Substitutions in a minibinder against a bacterial reverse transcriptase

The target is a bacterial RNA-directed DNA polymerase (reverse transcriptase).

Target sequence: MYLNEFDWEMYRRGVKLVRYADDIVVFAKSKRAAERLLESGRKYLEGRLKLKMNAEKSKVTSIFAQKNFKFLGFCLGKNGNGIFIRAHRKSLAKAKKTLKLLTKRNRGRNVCRVMQEVKIFIRGWIGYFRVADMKRTLMSWDEWMRRRFRMYIWKQWKKPRTKVDNLKKLGIPADKAYQWGNSRLGYWRIAGSPVLKCSITNERLAAAGYFSILNYYESLHSCG

Starting binder: MSKINKVILQMKKLAEKHGEVYLLVIRADDEETAKKLLKFLKKDGEIIDDDNGGVWVAFIRVPQ

Backbone model:
Amino acid sequence: MYLNEFDWEMYRRGVKLVRYADDIVVFAKSKRAAERLLESGRKYLEGRLKLKMNAEKSKVTSIFAQKNFKFLGFCLGKNGNGIFIRAHRKSLAKAKKTLKLLTKRNRGRNVCRVMQEVKIFIRGWIGYFRVADMKRTLMSWDEWMRRRFRMYIWKQWKKPRTKVDNLKKLGIPADKAYQWGNSRLGYWRIAGSPVLKCSITNERLAAAGYFSILNYYESLHSCG
Amino acid sequence: MSKINKVILQMKKLAEKHGEVYLLVIRADDEETAKKLLKFLKKDGEIIDDDNGGVWVAFIRVPQ
């Protein structure tokens, strides 16, 4: 389950997954101490055991190396209040890409089933990254996902007449329902409009099965 | 708590205590090689606060 939430690079190394299971992780106070241990390990493997160390994938990195530090999908951040755990930018980007793929309008699936697929992915992904500080990012993802589902629903209504009728049923005044139901604006722009926010509300999305990313994250932190 | 979460939390704790900390990852090609190297480093693949030359050793099994 959680392995489906890992970096795609780790998944593409499926045959190499055993290598990650056999990683040896050492934390050191200094670069010199870590490098000496790496060299000692290399001499043992190559000299005494006649085996090869994977030199390309065996390395020493500062945990505050801004550009390149990534460990098991995480990194550390530092601010005036101290050190915090972050999900790495690549991990966040991959999750957002998966969420985008799951909610593509050309899938032809019932929106409630798509919401269930998103829920399954989110439970696994947040379960893995729960120790990371990411509340603001997840607030943004909820807003983005709700807009994507509004776009998905809007597209499924297809005909302007259906769009007008459904907007009216959802409480939009007839003149605005007519205006927006016949709009030629792009689906993404319409999905962000006040008309769709006020008709396909957050509450209606939740009732249809939308699983809030932020709420799940917070539920895991309220335990205990 | 997963073993991965424990390692990430320990990494944060070490950084809070000692400032800049260096991560050494040694990638073995198979489990037997990893076990031999770990015994050479005198660890069972657990996070150990072992100030032997200023290093702490952990062995991670990535969940399937």
């Amino acid at each position: 389950m959680y392995l489906n939430e890992f970096d795609w690079e780790m998944y593409r190394r499926g045959v190499k997954l055993v290598r990650y299971a056999d990683d040896i992780v050492v934390f050191a106070k200094s670069k010199r101490a870590a490098e000496r241990l790496l060299e000692s390990g290399r001499k043992y493997l190559e000299g005494r055991l006649k085996l090869k160390m994977n030199a390309e994938k065996s390395k020493v990195t500062s945990i505050f190396a801004q550009k390149n530090f990534k460990f098991l999908g995480f990194c550390l951040g530092k601010n005036g209040n101290g050190i915090f755990i972050r999900a790495h930018r690549k991990s966040l980007a991959k999750a957002k890409k998966t969420l985008k793929l799951l909610t593509k309008r050309n899938r032809g699936r019932n929106v409630c089933r798509v919401m269930q697929e998103v829920k399954i992915f989110i439970r696994g992904w947040i379960g893995y990254f729960r120790v990371a500080d990411m509340k603001r990012t997840l607030m943004s993802w909820d807003e983005w996902m709700r807009r994507r589902f509004r776009m998905y629903i809007w597209k499924q209504w297809k005909k302007p007449r259906t769009k007008v009728d459904n907007l009216k049923k959802l409480g939009i005044p007839a003149d605005k329902a007519y205006q927006w139901g016949n709009s030629r604006l792009g689906y993404w722009r319409i999905a962000g409009s006040p008309v769709l926010k006020c008709s396909i509300t957050n509450e209606r999305l939740a009732a249809a099965g939308y699983f809030s990313i932020l709420n799940y994250y917070e539920s895991l932190h309220s335990c205990g | 708590m997963s073993k991965i979460n424990k390692v990430i939390l320990q990494m944060k704790k070490l950084a809070e205590k000692h400032g800049e900390v260096y991560l050494l990852v040694i990638r073995a090609d198979d489990e037997e090689t990893a076990k031999k190297l770990l015994k050479f480093l005198k660890k069972d693949g657990e996070i150990i606060d072992d100030d032997n030359g200023g290093v702490w050793v952990a062995f991670i099994r990535v969940p399937q």

All structures and outcomes come from comparing computed models, not from measurements.

The starting binder is the first parent. Its L24, in strand 1, pairs backbones with target V26 and rests against target V26, L37, L38 and V60. Is predicted binding lower or higher after L24E? Far lower. The mutant cannot be placed reliably on the target, probably because burying a charge among these hydrophobic residues is costly.

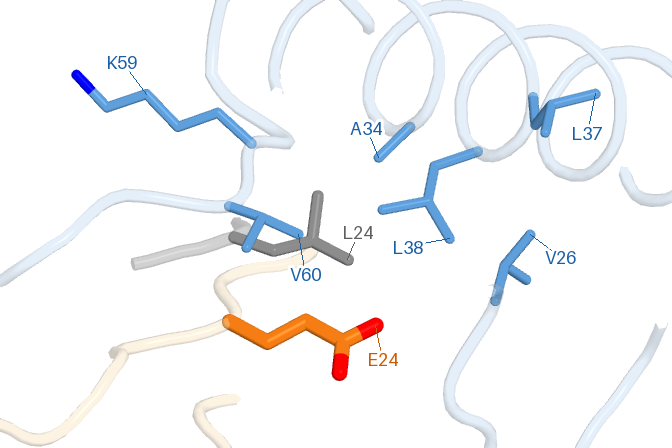
L24E near target V26, L37, L38 and V60, with the old side chain gray, the new one orange and target residues blue. The close-ups each come from a single predicted structure, whose polar contacts are dashed; a bond that most other predictions lack is treated as absent in the text.

Binder H18 in helix 1 grazes target K29, while E31 in helix 2 and G53 in a loop lack lasting contacts. In which direction does H18Y/E31S/G53S push predicted binding? Upward, and this mutant becomes the parent. Y18 lies against target K29, S31 hydrogen-bonds to target D22, and binder E20 gains bonds to the target backbone. Removing a negative charge near D22 may help, but no substitution can be credited alone.

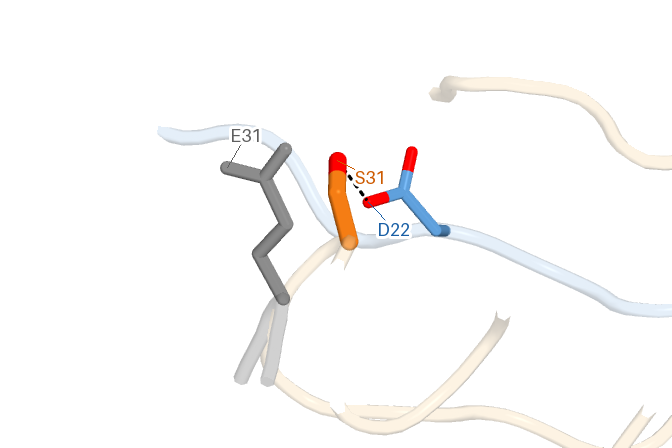
E31S beside target D22.

Binder R61 in strand 2 leans on target Y20. Would the R61P mutant be a stronger or a weaker candidate for binding? Weaker, the models suggest. Proline keeps no steady contact and the binder shifts on the target. Losing arginine's reach and constraining the strand's backbone could both contribute.

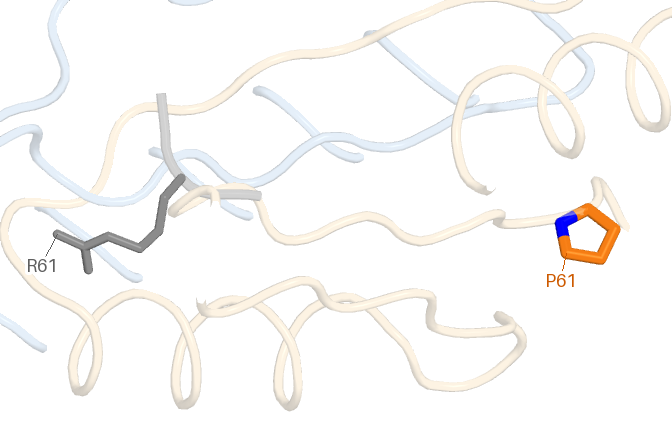
R61P, with the old binder laid onto the new pose.

Binder R27 in strand 1 forms a salt bridge with target D23 and touches target A21, N54 and K57. Is predicted binding lower or higher after R27D? Lower. The backbone bond to target S58 survives, but aspartate sits close to D23, probably turning attraction into repulsion.

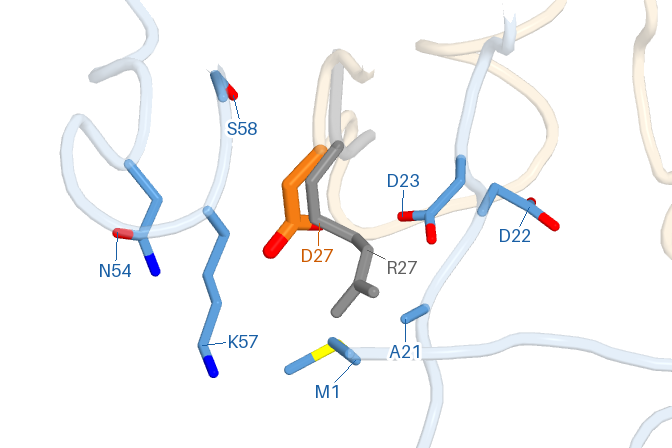
R27D among target A21, D23, N54, K57 and S58.

Binder E20, in a loop, hydrogen-bonds to target S62 and the backbone of target I63, F64 and A65. In which direction does E20Q push predicted binding? Nowhere; it stays about level, and the parent is kept. Glutamine retains only the S62 bond, suggesting that the others add little net benefit.

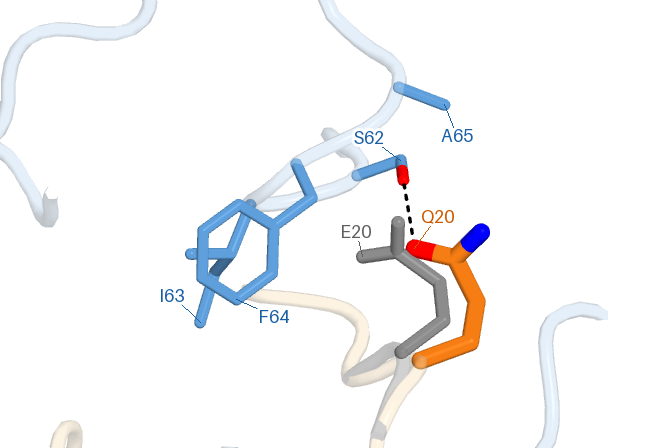
E20Q beside target S62, I63, F64 and A65.

Binder K12 in helix 1 lies against target I83 and I85. Would K12F make a stronger or a weaker candidate? Neither; it is predicted to be equivalent and is not kept. The ring also reaches target L76 and F84, but lysine's hydrocarbon stem may already cover this patch adequately.

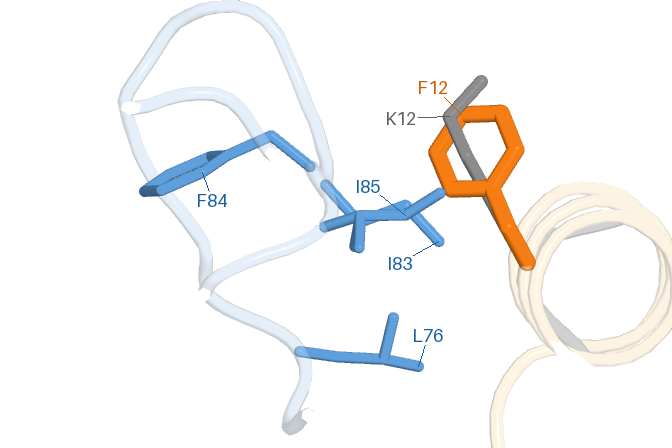
K12F with target L76, I83, F84 and I85.

The parent still has E20, bonded to target S62 and the neighboring backbone. Is predicted binding lower or higher after E20N? Essentially the same, so glutamate stays. Like glutamine, the shorter asparagine bonds only to S62, implying that neither charge nor length is critical here.

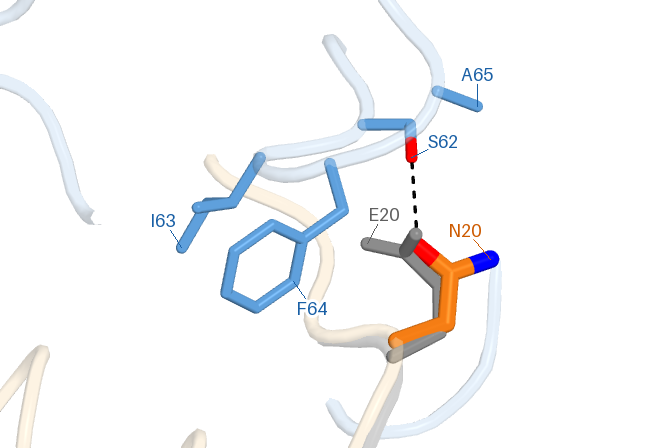
E20N beside target S62, I63, F64 and A65.

Binder A58 in strand 2 pairs backbones with target V25. In which direction does A58S push predicted binding? Upward, giving a new parent. Serine makes the same pairing, so its own contacts do not explain the gain. Elsewhere, binder Q10, V25 and D51 gain contacts with target F27, F71 and K29 respectively, while binder E20 loses its bonds to target I63 and F64.

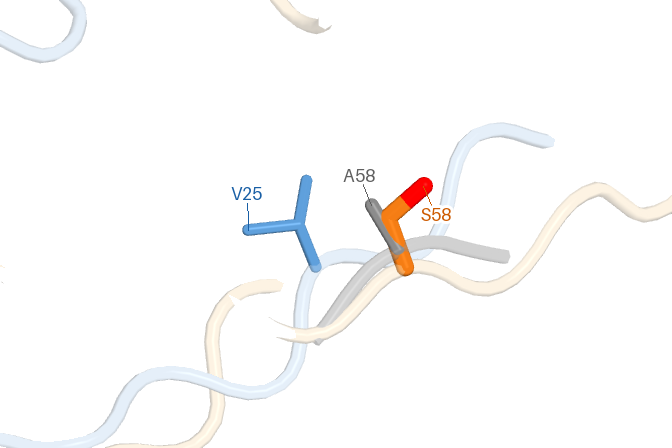
A58S opposite target V25.

Binder S31, F59 and R61 meet target D22 through a hydrogen bond, packing and a salt bridge respectively, and R61 also touches target Y20. Would S31R/F59N/R61Y be a stronger or a weaker candidate? Neither, by prediction, and the parent stands. R31 now supplies the salt bridge, N59 hydrogen-bonds to D22, and Y61 lies along target Y20, A21 and D22. Gains and losses may balance.

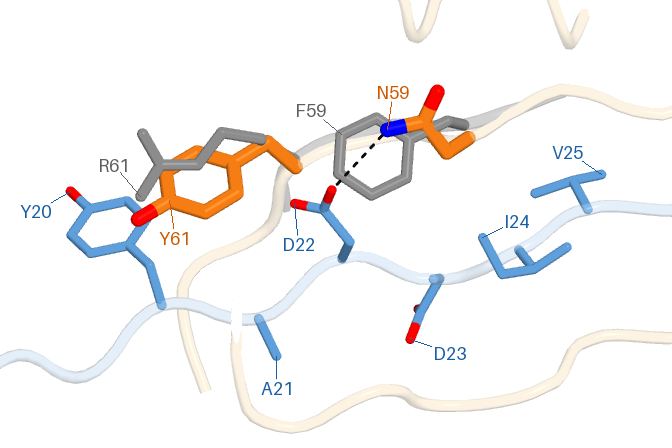
R61Y and F59N near target Y20, A21, D22 and I24.

Binder G45 in helix 2 only brushes target L37. Is predicted binding lower or higher after G45A? About the same, so glycine stays. The added methyl meets target L37, as do binder D44 and I48, but binder V55 loses it. Packing seems to be redistributed without improving.

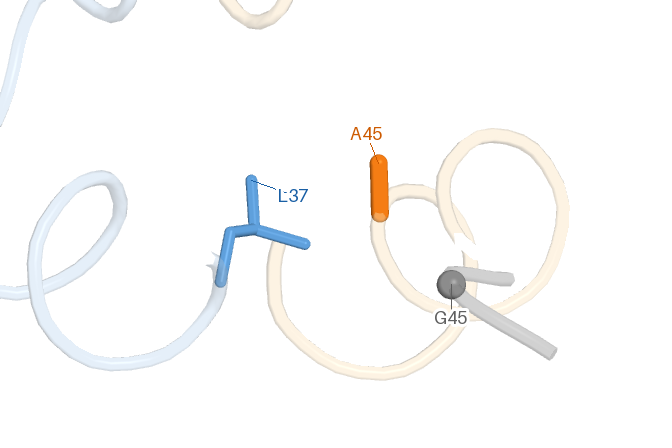
G45A beside target L37.

In the parent, R27 touches target A21 and keeps its salt bridge to target D23. In which direction does R27F push predicted binding? Downward. The ring rests against target D23 and K57 but cannot pair with a charge. Aspartate and phenylalanine both fall short, which points to the salt bridge itself as valuable.

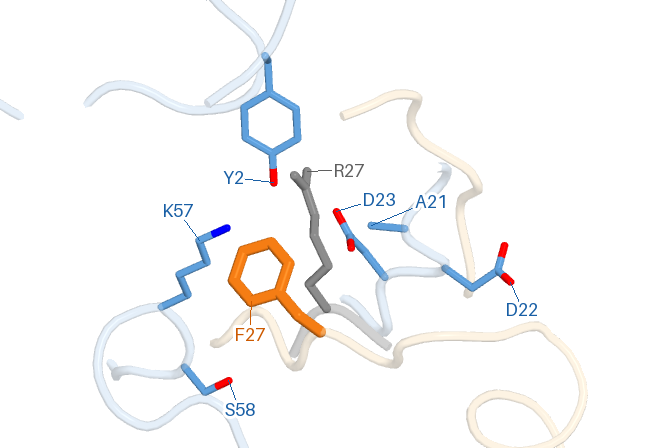
R27F among target A21, D23 and K57.

Along binder strand 2, V57 touches target V26, F59 touches target D22, and R61 engages target Y20 and D22. Would V57W/F59K/R61L be a stronger or a weaker candidate? Weaker, in the models. All the new side chains merely skim the target. Looser packing and an unreplaced salt bridge to D22 are plausible causes, though the substitutions' effects cannot be separated.

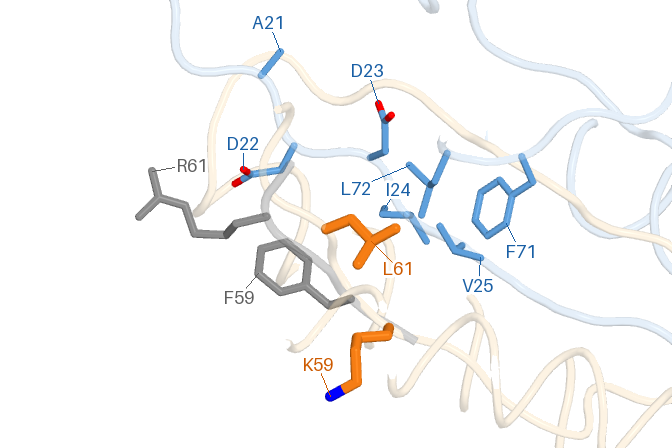
R61L and F59K near target A21, D22 and D23.

Binder V62 in strand 2 pairs backbones with target A21 and sits against target D23 and L72. Is predicted binding lower or higher after V62L? Lower. Leucine keeps L72 and reaches target Y2, but loses D23 and the backbone pairing. Its extra length may lift the strand's end away.

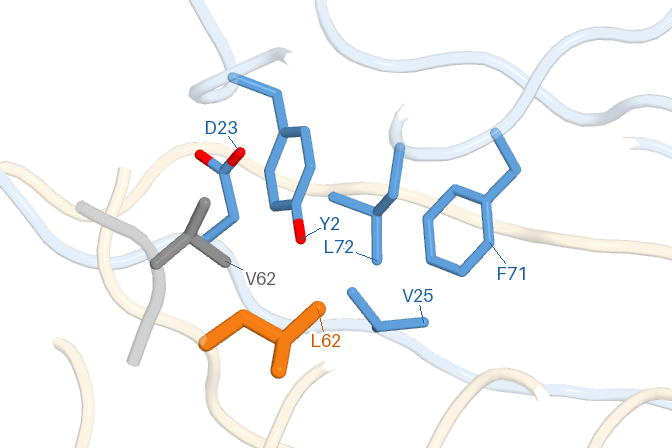
V62L near target Y2, D23 and L72, with the old binder laid onto the new pose.

Binder M11 in helix 1 nestles among target F27, I63, F69, F71 and L76. In which direction does M11Q push predicted binding? Downward. Glutamine keeps these neighbors except F71, but its amide probably gives up water without finding hydrogen-bond partners in this nonpolar pocket.

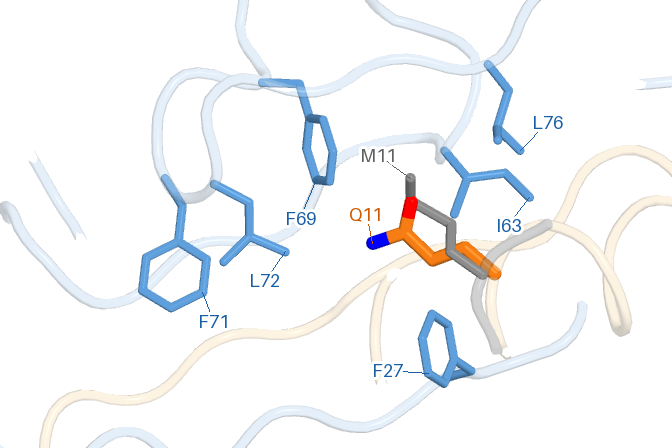
M11Q among target F27, I63, F69, F71 and L76.

Binder V25 in strand 1 contacts target D23 and F71. Would the V25F mutant be a stronger or a weaker candidate? Much weaker, the models predict. The ring adds contacts with target V25 and L72, so contacts alone do not explain the drop. It may crowd a space suited to valine.

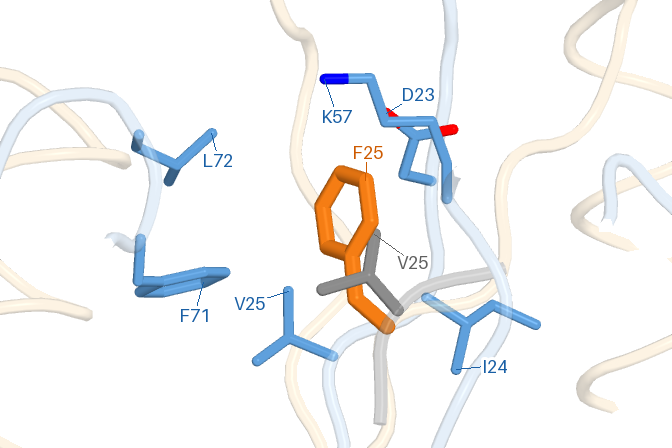
V25F among target D23, V25, F71 and L72.

Binder L23, also in strand 1, pairs backbones with target T61 and sits against target F27, F69 and F71. Is predicted binding lower or higher after L23F? Far lower. Those contacts persist and target V25 joins them, leaving no obvious cause. A rigid, larger ring may fit this aromatic cluster less well than leucine.

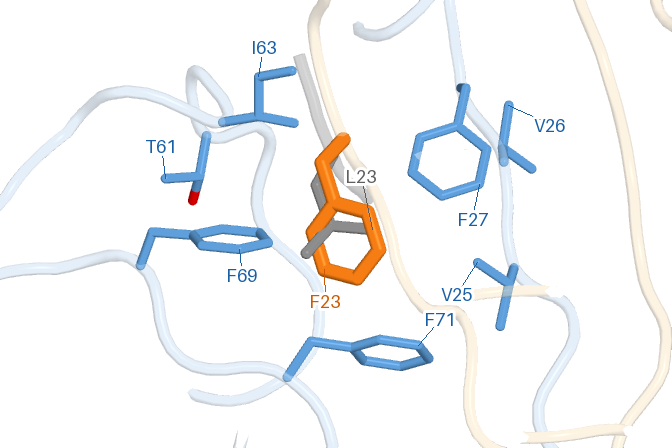
L23F among target V25, F27, T61, F69 and F71.

Binder D44 in helix 2 has no lasting contact with the target. In which direction does D44E push predicted binding? Upward, and the mutant becomes the parent. Glutamate lies against target L37 and S40 and hydrogen-bonds to S40, while binder I48 gains target A33 and R36. The charge is unchanged, so the added reach probably matters.

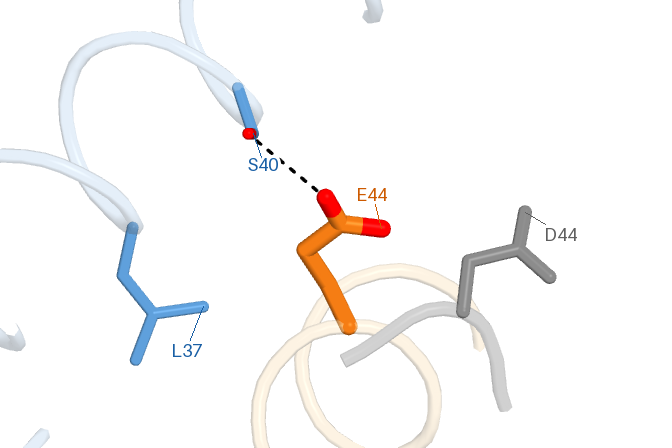
D44E beside target L37 and S40.

Binder F59 in strand 2 rests against target D22. Would F59Y make a stronger or a weaker candidate? Neither; predicted binding is about equal, and phenylalanine stays. Tyrosine hydrogen-bonds to D22 and touches target I24, while binder L41 loses I24. The new bond may only repay the cost of displacing water.

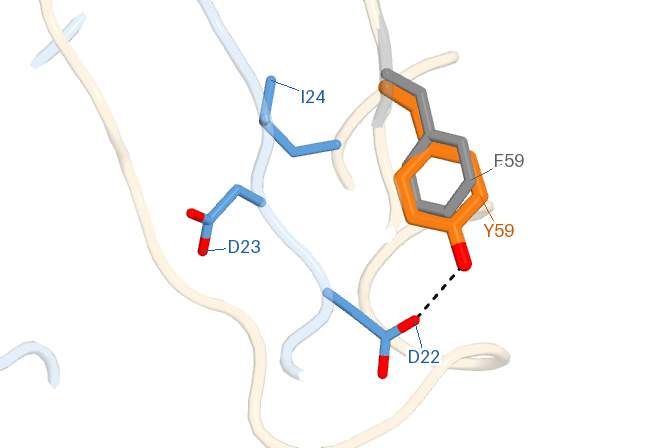
F59Y near target D22, D23 and I24.

The best design carries H18Y/E31S/D44E/G53S/A58S and is predicted to bind far better than the starting binder, with a confidently modelled interface.

Final binder: MSKINKVILQMKKLAEKYGEVYLLVIRADDSETAKKLLKFLKKEGEIIDDDNSGVWVSFIRVPQ

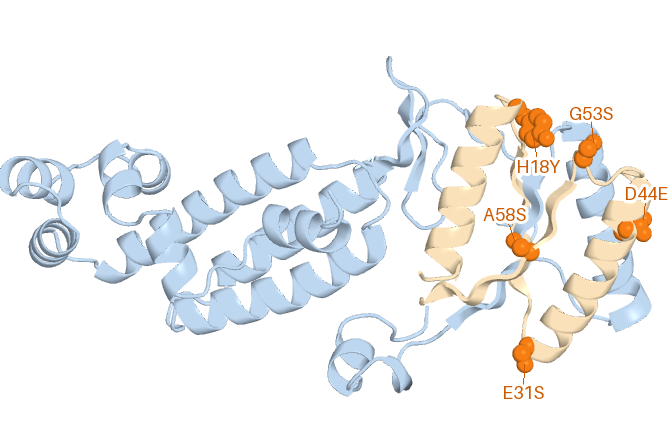
The final complex, with the target pale blue, the binder pale orange and side chains that differ from the start as orange spheres.

The predictions favor a binder whose strands pair with the target's backbone around a closely fitted hydrophobic core. They prefer nonpolar M11 and L24 to the polar or charged replacements tried, and aliphatic L23 and V25 to phenylalanine. Binder R27 offers a positive charge to target D23, and compact V62 preserves pairing with target A21.

Around that core, they favor binder E44 reaching target S40, serine at binder position 58, and Y18, S31 and S53 as a group. Binder positions 12, 20, 45 and 59 tolerate the single substitutions tried. The models argue against burying polar groups, enlarging snug strand residues, placing proline at binder position 61, or assuming that more contacts mean tighter binding.